The target is the gamma-butyrobetaine hydroxylase-like N-terminal domain-containing protein.

Target sequence: MYIVNKLHYHTVSKALDIYFDDDQVFTLSCEYLRTHSPSAEVQGHGNQSKDPLNLVLNKQEVAIKKLEPVGHYAVRLIFDDGHDSGLYSWQYLRALSEEKAERWQRYQARIEEYHANQDRIPIKFTP

Starting antibody Fv, numbered sequentially along each chain: VH: QVQLQQPGAELVKPGASVKLSCKASGYTDTSLNMNWVKQRPGQGLEWIGNIFTVIDSINYNEKFKRKATLTVDTSSSTAYMQLSSLTSDDSAVYYCVRWEYGDPDPVYWGQGTLVTVSA VL: DIVMTQAAPSVSVTPGESVSISCRSSKSLQLDDGINLLYWFLQRPGQSPQLLIYRASNRASGVPDRFSGSGSGTAFTLRISRVEAEDVGVYYCLQNFQLPYTFGAGTKLELK

Backbone model:
């Protein structure tokens, strides 16, 4: 069982430092947190995979506007794009932290695939 | 074992202020998350507010926002609640309550401080 | 604010029999990982409240197995089997899902 004893948000780098009670510290970007939000909007209903069903795009500049406590078990992250439905449990923050490289690589591959499919759209019309 | 030490009683005059203390001792020193709860005689429980040090926030129930002021002194492991402009409605037992996310006992209550407001 | 409703202000039970105490919330208390942020406390006469059940269904240390919590979302139940004299007191539910944290009004358990 993982316990977070401190969260420190860096407004310039738009990153969240997460201090666990086992003395490990992880840094997660706002973009990573936003694109991997645990909300149903991002995860999709009934999602059992580690990857969100819904691909969230264009969040390179997103910032955290506010943090709110939830049950001393989780934190609500309120982003400046209006997304506030993600409740990040200590266990989920730990999973995101430990699996960051793998999750981010898969996300970037999905982004590349999405853009490649955009180039295949026929645009030719007869005048 | 986590222990929360509160004074047993405070007798105060109407219009005055009182500062209630809650000294934490024991085994979880990583934060001073502390909640405060009011109970009037023969009545139920009301959450006043908390300090949540994970994100350095101080949160108040709107009912108590102008009545209570919460602070902590980390060097002495002591949380404080100041009650201002006391009236008879403030006569109650005030508990400090510590929430921990852990097994097996994630919630600890102080013994309470009885505040009596009388002329 | 999330309203916590304990519909019964009191219950009377014959020693050795069972009783259930209900608590309903005006909003779901369930996190996306399935955890419900609902707590049960017992306040015996003249004492401070003590934790019985945390996160809807987990017994606190030293709480007998005749106490059990169940429910999810908006509806929760505390069940007490083989009720004993030491179980007399007021039972409160609490949510810490959303600020402000709120208690139910309490259910007083009495022996017949």
């Amino acid at each position: 069982m993982y316990i977070v004893n401190k969260l420190h948000y860096h407004t310039v780098s738009k990153a969240l430092d997460i201090y666990f009670d086992d003395d490990q510290v992880f840094t997660l970007s706002c973009e990573y947190l936003r694109t991997h939000s645990p909300s149903a909007e991002v995860q999709g209903h009934g999602n059992q995979s580690k990857d969100p069903l819904n691909l969230v795009l264009n969040k390179q500049e997103v910032a955290i506007k506010k943090l709110e406590p939830v049950g001393h078990y989780a934190v609500r992250l309120i982003f400046d794009d209006g997304h506030d439905s993600g409740l990040y449990s200590w266990q989920y923050l730990r999973a995101l932290s430990e699996e960051k490289a793998e999750r981010w690589q898969r996300y970037q591959a999905r982004i590349e695939e999405y853009h490649a499919n955009q180039d295949r759209i026929p645009i030719k019309f007869t005048p | 074992q986590v222990q929360l030490q509160q004074p047993g009683a405070e007798l105060v005059k109407p219009g005055a202020s009182v500062k209630l203390s809650c000294k934490a001792s024991g085994y979880t020193d990583t934060s001073l998350n502390m909640n405060w709860v009011k109970q009037r005689p023969g009545q139920g429980l009301e959450w006043i507010g908390n300090i949540f040090t994970v994100i350095d926030s101080i949160n108040y129930n709107e009912k108590f926002k102008r009545k209570a002021t919460l602070t902590v002194d980390t060097s002495s492991s002591t949380a404080y609640m100041q009650l201002s402009s006391l009236t008879s409605d403030d006569s109650a037992v005030y508990y400090c309550v510590r929430w921990e996310y852990g097994d097996p006992d994630p919630v600890y209550w102080g013994q309470g401080t009885l505040v009596t407001v009388s002329a | 604010d999330i309203v916590m409703t304990q519909a019964a202000p009191s219950v009377s039970v014959t020693p050795g029999e069972s009783v259930s105490i209900s608590c309903r919330s005006s909003k779901s208390l369930q996190l996306d990982d399935g955890i419900n942020l609902l707590y049960w406390f017992l306040q015996r006469p003249g004492q401070s409240p003590q934790l019985l059940i945390y996160r809807a269904s987990n017994r606190a240390s030293g709480v007998p197995d005749r106490f059990s919590g169940s429910g999810s979302g908006t509806a929760f139940t505390l069940r007490i089997s083989r009720v004993e004299a030491e179980d007399v007191g007021v039972y409160y539910c609490l949510q810490n899902f959303q600020l402000p944290y709120t208690f139910g009004a309490g259910t007083k358990l009495e022996l017949k």

All structures here are predicted, and each mutation's effect comes from comparing computed interfaces, not from measurement.

## Candidate 1: heavy-chain S57F

Heavy-chain S57, in CDR-H2, only grazes target P69. With phenylalanine there, the candidate ranks far worse than the start. The complex cannot be modelled reliably, perhaps because the ring needs more room than this site offers.

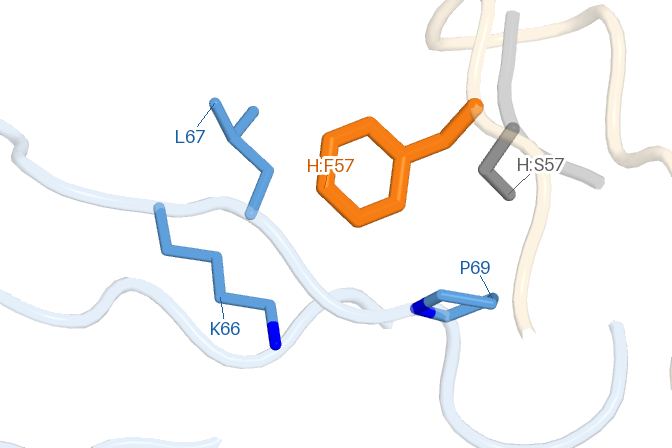
Heavy-chain S57F near target K66, L67 and P69, with the old side chain gray, the new one orange and the target's residues blue. Dashes in these pictures mark polar contacts in a single prediction; the discussion ignores those that don't recur across predictions.

## Candidate 2: heavy-chain F52N + N59Y, light-chain Y101K

Heavy-chain F52 rests against target P69, H72 and W90. Heavy-chain N59 skims target P69, as does light-chain Y101, which also approaches target G71 and H72. The combination is computed to be highly unfavorable and yields no dependable structure. Losing the phenylalanine ring is a plausible cause, but the mutations cannot be separated.

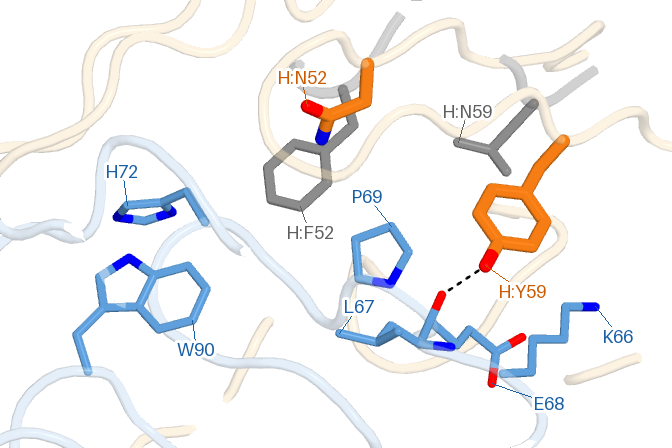
Heavy-chain F52N + N59Y beside target P69, H72 and W90.

## Candidate 3: heavy-chain Y101F

In CDR-H3, heavy-chain Y101 contacts target M1, I3, Y73 and W90. Removing its hydroxyl leaves the ranking about level, and tyrosine stays. Phenylalanine trades target M1 for H72 and keeps the rest, suggesting that the hydroxyl adds little here.

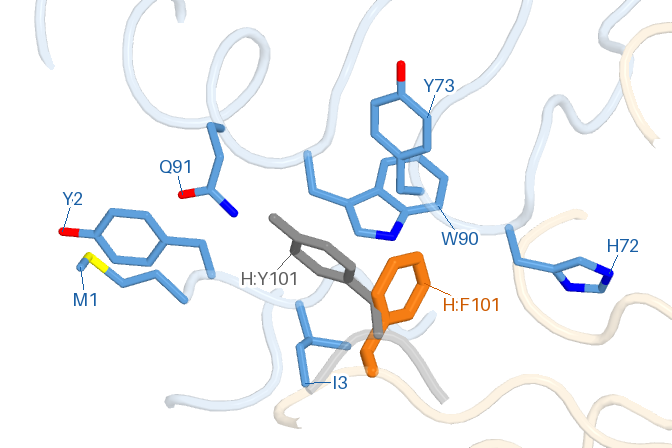
Heavy-chain Y101F among target M1, I3, H72, Y73 and W90.

## Candidate 4: light-chain N96S

Light-chain N96, in CDR-L3, lies against target G71, and their backbones share a hydrogen bond. Serine is computed to be roughly neutral and is not kept. Some packing goes, but the bond, which needs no particular side chain, survives, and light-chain Y101 adds another to target G71.

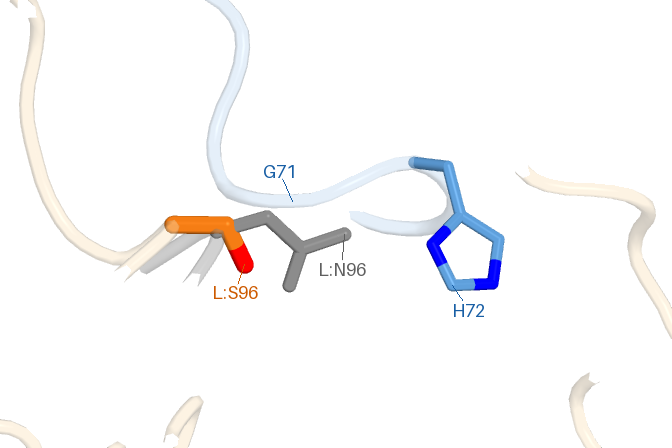
Light-chain N96S next to target G71 and H72.

## Candidate 5: heavy-chain N35I

Heavy-chain N35, in CDR-H1, has only marginal contact with target H72. The candidate is about equal by the score, so the start remains the working design. Isoleucine finds no lasting contact, consistent with a peripheral position.

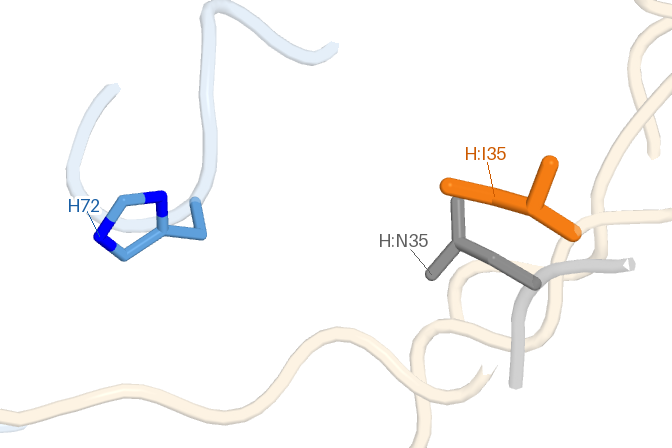
Heavy-chain N35I near target H72.

## Candidate 6: heavy-chain F52I + I55L + D103E

Heavy-chain F52 meets target P69, H72 and W90, heavy-chain I55 covers target L7, L67 and E68, and heavy-chain D103 just reaches target M1. This candidate is expected to be a much weaker binder. No trustworthy complex emerges to explain why, though replacing the flat ring with a branched side chain is the least conservative change.

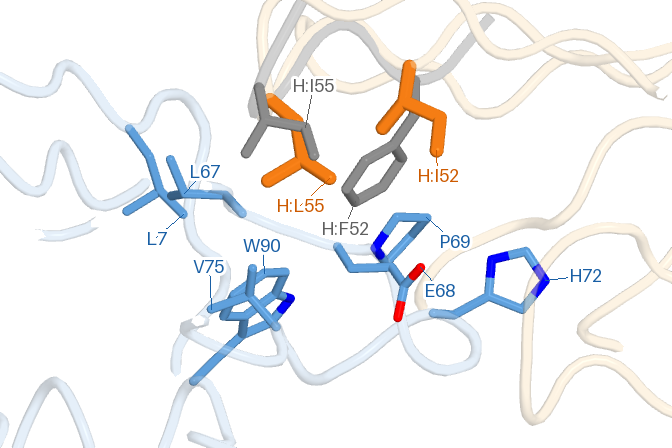
Heavy-chain F52I + I55L with target L7, L67, P69 and H72.

## Candidate 7: heavy-chain W99H

Heavy-chain W99, in CDR-H3, leans on target H72. Histidine ranks better and enters the working design.

The smaller ring hardly touches target H72, while light-chain R55 gains packing and a hydrogen bond with target Y73. Heavy-chain F52 and Y101 let go of target W90, and light-chain L31 leaves target Y73. Removing bulk may let the antibody settle differently around this target loop, making the benefit indirect.

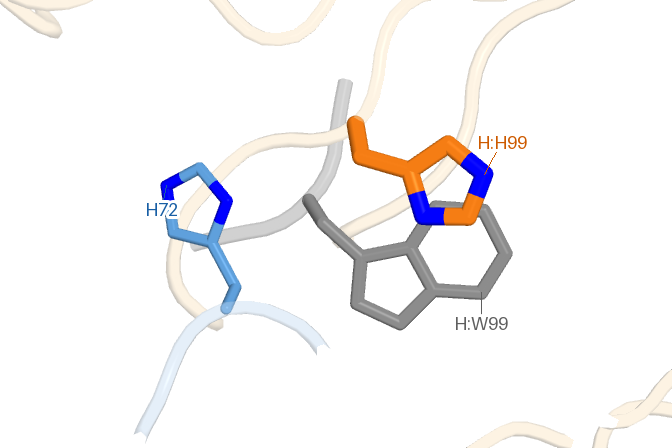
Heavy-chain W99H beside target H72.

## Candidate 8: heavy-chain V54P + D103E, light-chain Q30R

Heavy-chain V54, in CDR-H2, contacts target N5, K6, L7 and W90 and makes a backbone hydrogen bond to L7. The other two positions have no persistent contacts. The result is inferior by the score. Proline keeps the bond but loses valine's packing, the likeliest cost among the three mutations.

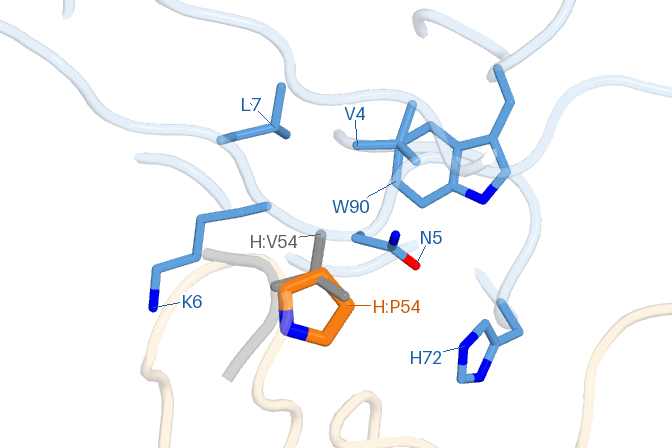
Heavy-chain V54P along target N5, K6 and L7.

## Candidate 9: heavy-chain I55F + Y101N, light-chain L37F

Heavy-chain I55 now covers target L7, L67, E68 and P69. Heavy-chain Y101 touches target I3 and H72 and bonds to the target's V4 backbone, while light-chain L37 sits on target V70. Together the mutations are computed to be favorable, and all three join the working design.

Heavy-chain F55 reaches target V75 as well, apparently filling a largely hydrophobic strand surface more completely. Heavy-chain N101, whose amide can both donate and accept, hydrogen-bonds to target H72 and W90. Light-chain F37 adds target Y73, which exchanges light-chain R55 for packing with light-chain L31 and I35 and a hydrogen bond with light-chain D33. Each change could help, but none is tested alone.

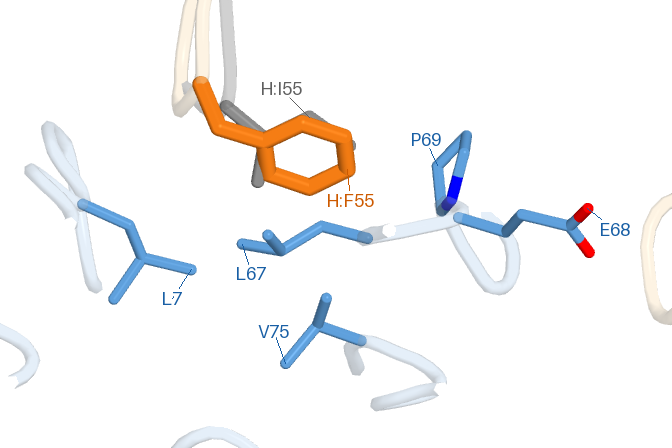
Heavy-chain I55F against target L7, L67, E68, P69 and V75.

## Candidate 10: heavy-chain F52Y + V54P + N101Y

Heavy-chain F52 contacts target P69 and H72, heavy-chain V54 follows target N5 to L7, and heavy-chain N101 bonds to target H72 and W90. The candidate ranks far worse than the working design. The strand packing and both asparagine bonds disappear, as does the salt bridge from heavy-chain D56 to target K6. These losses probably add up.

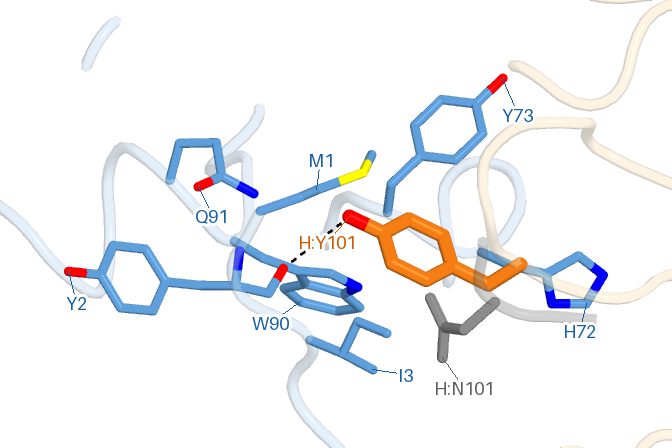
Heavy-chain N101Y among target I3, H72, Y73 and W90.

## Candidate 11: light-chain I35Y + Q98P + Y101H

Light-chain I35 lies against target Y73. Light-chain Q98 brushes target R76, and light-chain Y101 skims target P69 and G71. The expectation is a far weaker binder, and its placement on the target is uncertain. Tyrosine might crowd the target's ring, or proline might distort CDR-L3, but there are no contacts to judge by.

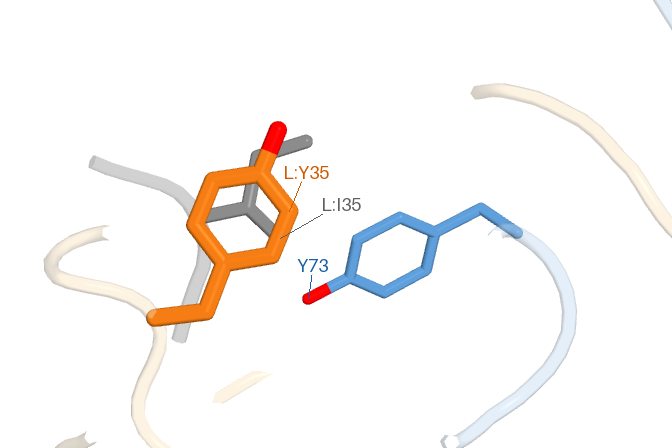
Light-chain I35Y next to target Y73.

## Candidate 12: heavy-chain F52Y

This mutation adds a hydroxyl to the ring lying against target P69 and H72. It is computed to be unfavorable. Both contacts persist, so they do not explain the result. Partly burying a polar group without a partner is one possibility.

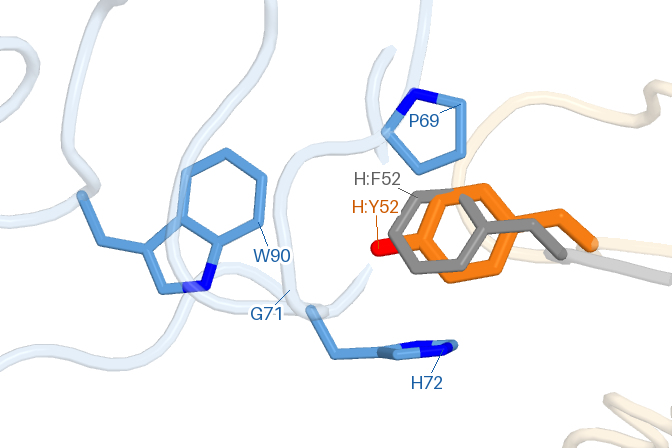
Heavy-chain F52Y with target P69, G71, H72 and W90.

## Candidate 13: heavy-chain V54W, light-chain N96L + Q98W

Heavy-chain V54 and light-chain N96 sit close enough to bond backbone to backbone with target L7 and G71, respectively, while light-chain Q98 grazes target R76. By the score, the candidate is greatly inferior, and no reliable complex is predicted. All three replacements are bulky and hydrophobic, so crowding is a reasonable guess.

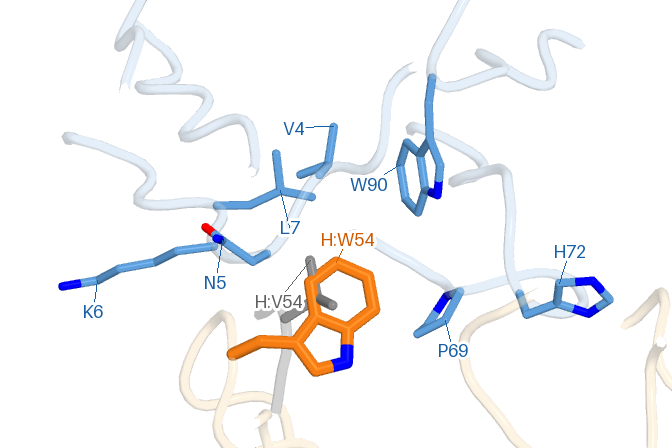
Heavy-chain V54W near target N5, K6, L7 and W90.

## Candidate 14: heavy-chain V54P

Here the valine lying along target N5, K6 and L7 is replaced on its own. The candidate ranks much worse. The backbone bond to target L7 remains, but the packing vanishes, and light-chain L31 and D33 lose target Y73. Valine's fit against the strand appears to matter beyond the hydrogen bond.

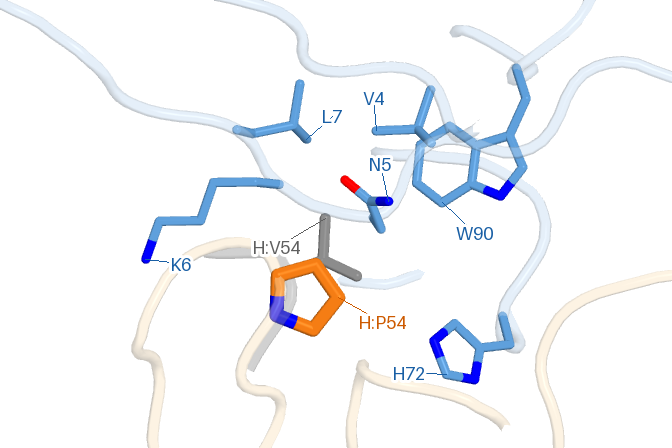
Heavy-chain V54P beside target N5, K6 and L7.

## Candidate 15: light-chain L99N

Light-chain L99, in CDR-L3, rests on target E68. Asparagine is computed to be strongly unfavorable, leaving the binding arrangement unresolved. The two side chains are similar in size, which suggests that leucine's nonpolar surface is what counts, perhaps against the glutamate's aliphatic stem.

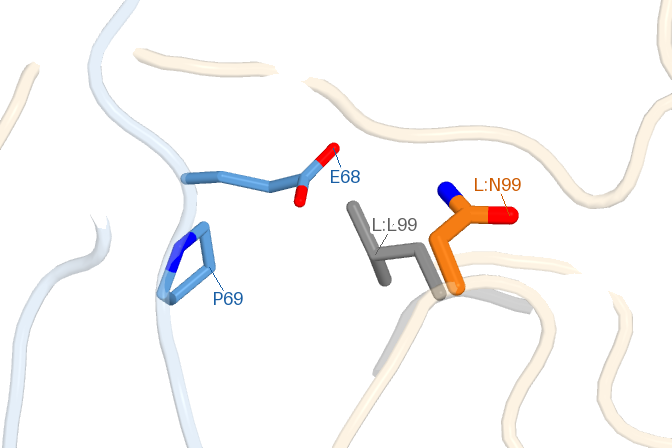
Light-chain L99N by target E68 and P69.

## Candidate 16: heavy-chain N33D + F52Y + N101Y

All three original residues touch target H72, and heavy-chain N101 hydrogen-bonds to it and to target W90. A weaker binder is expected. Heavy-chain D33 gains a bond to target H72, and heavy-chain Y52 one to the target's G71 backbone. These seemingly fail to repay the loss of heavy-chain N101's bonds and of heavy-chain F52's packing against that histidine.

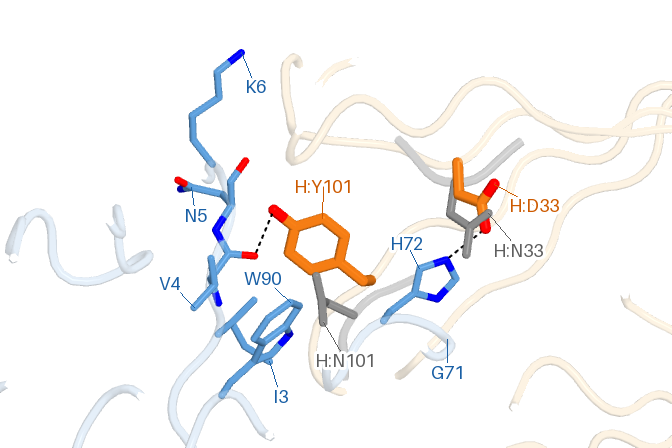
Heavy-chain N33D + N101Y around target I3, H72 and W90.

## Candidate 17: heavy-chain N101Y, light-chain F37L + N96D

Heavy-chain N101 bonds to target H72 and W90, light-chain F37 spans target V70 and Y73, and light-chain N96 holds target G71. The candidate proves inferior by the score. Aspartate preserves the contacts with target G71, but tyrosine lacks the two hydrogen bonds and leucine misses target Y73. The two reversions are plausible causes, though the new charge may also matter.

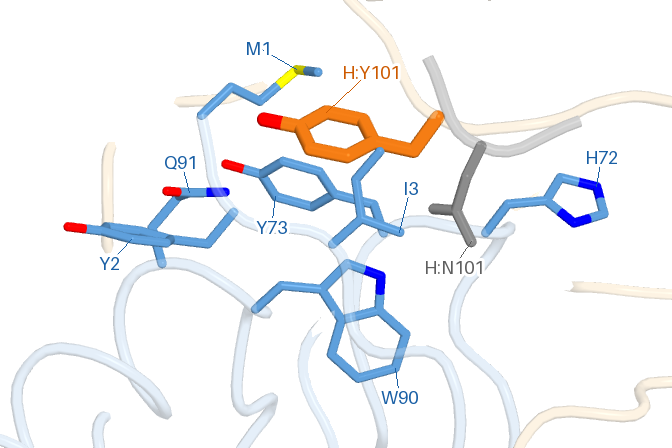
Heavy-chain N101Y with target M1, H72, Y73 and W90.

## The final design

The best design is candidate 9, carrying heavy-chain I55F + W99H + Y101N and light-chain L37F. It ranks far better than the start, and its interface is predicted with moderate confidence.

Final sequence: VH: QVQLQQPGAELVKPGASVKLSCKASGYTDTSLNMNWVKQRPGQGLEWIGNIFTVFDSINYNEKFKRKATLTVDTSSSTAYMQLSSLTSDDSAVYYCVRHENGDPDPVYWGQGTLVTVSA VL: DIVMTQAAPSVSVTPGESVSISCRSSKSLQLDDGINFLYWFLQRPGQSPQLLIYRASNRASGVPDRFSGSGSGTAFTLRISRVEAEDVGVYYCLQNFQLPYTFGAGTKLELK

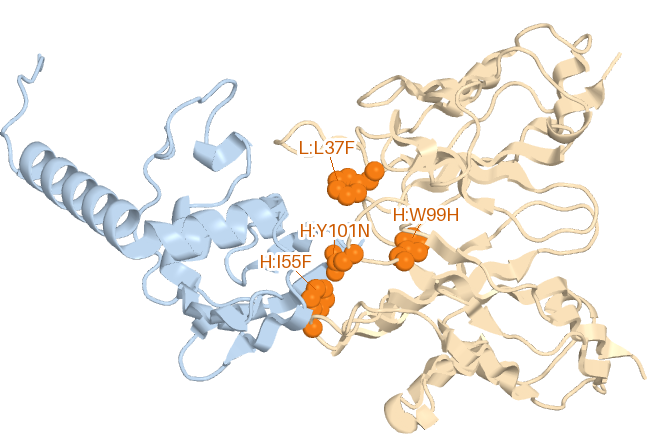
The final complex, with the target pale blue, the binder pale orange and the mutated side chains as orange spheres.

## What this target wants

Along the target's strands, the predictions favor nonpolar side chains: heavy-chain F52 on target P69, heavy-chain V54 along target N5 to L7, and light-chain L99 on target E68. Single mutations support each of these. Heavy-chain D56 supplies a negative charge for target K6, and backbone hydrogen bonds secure target L7 and G71.

Around target H72, they favor modestly sized polar residues, heavy-chain H99 and N101. Aromatic rings suit the surfaces on either side, with heavy-chain F55 over target L7, L67 and V75, and light-chain F37 across target V70 and Y73. The asparagine and these two rings are supported only as a group.

The predictions argue against tyrosine at heavy-chain 52, proline at heavy-chain 54, a bulky ring at heavy-chain 57 and a polar amide at light-chain 99.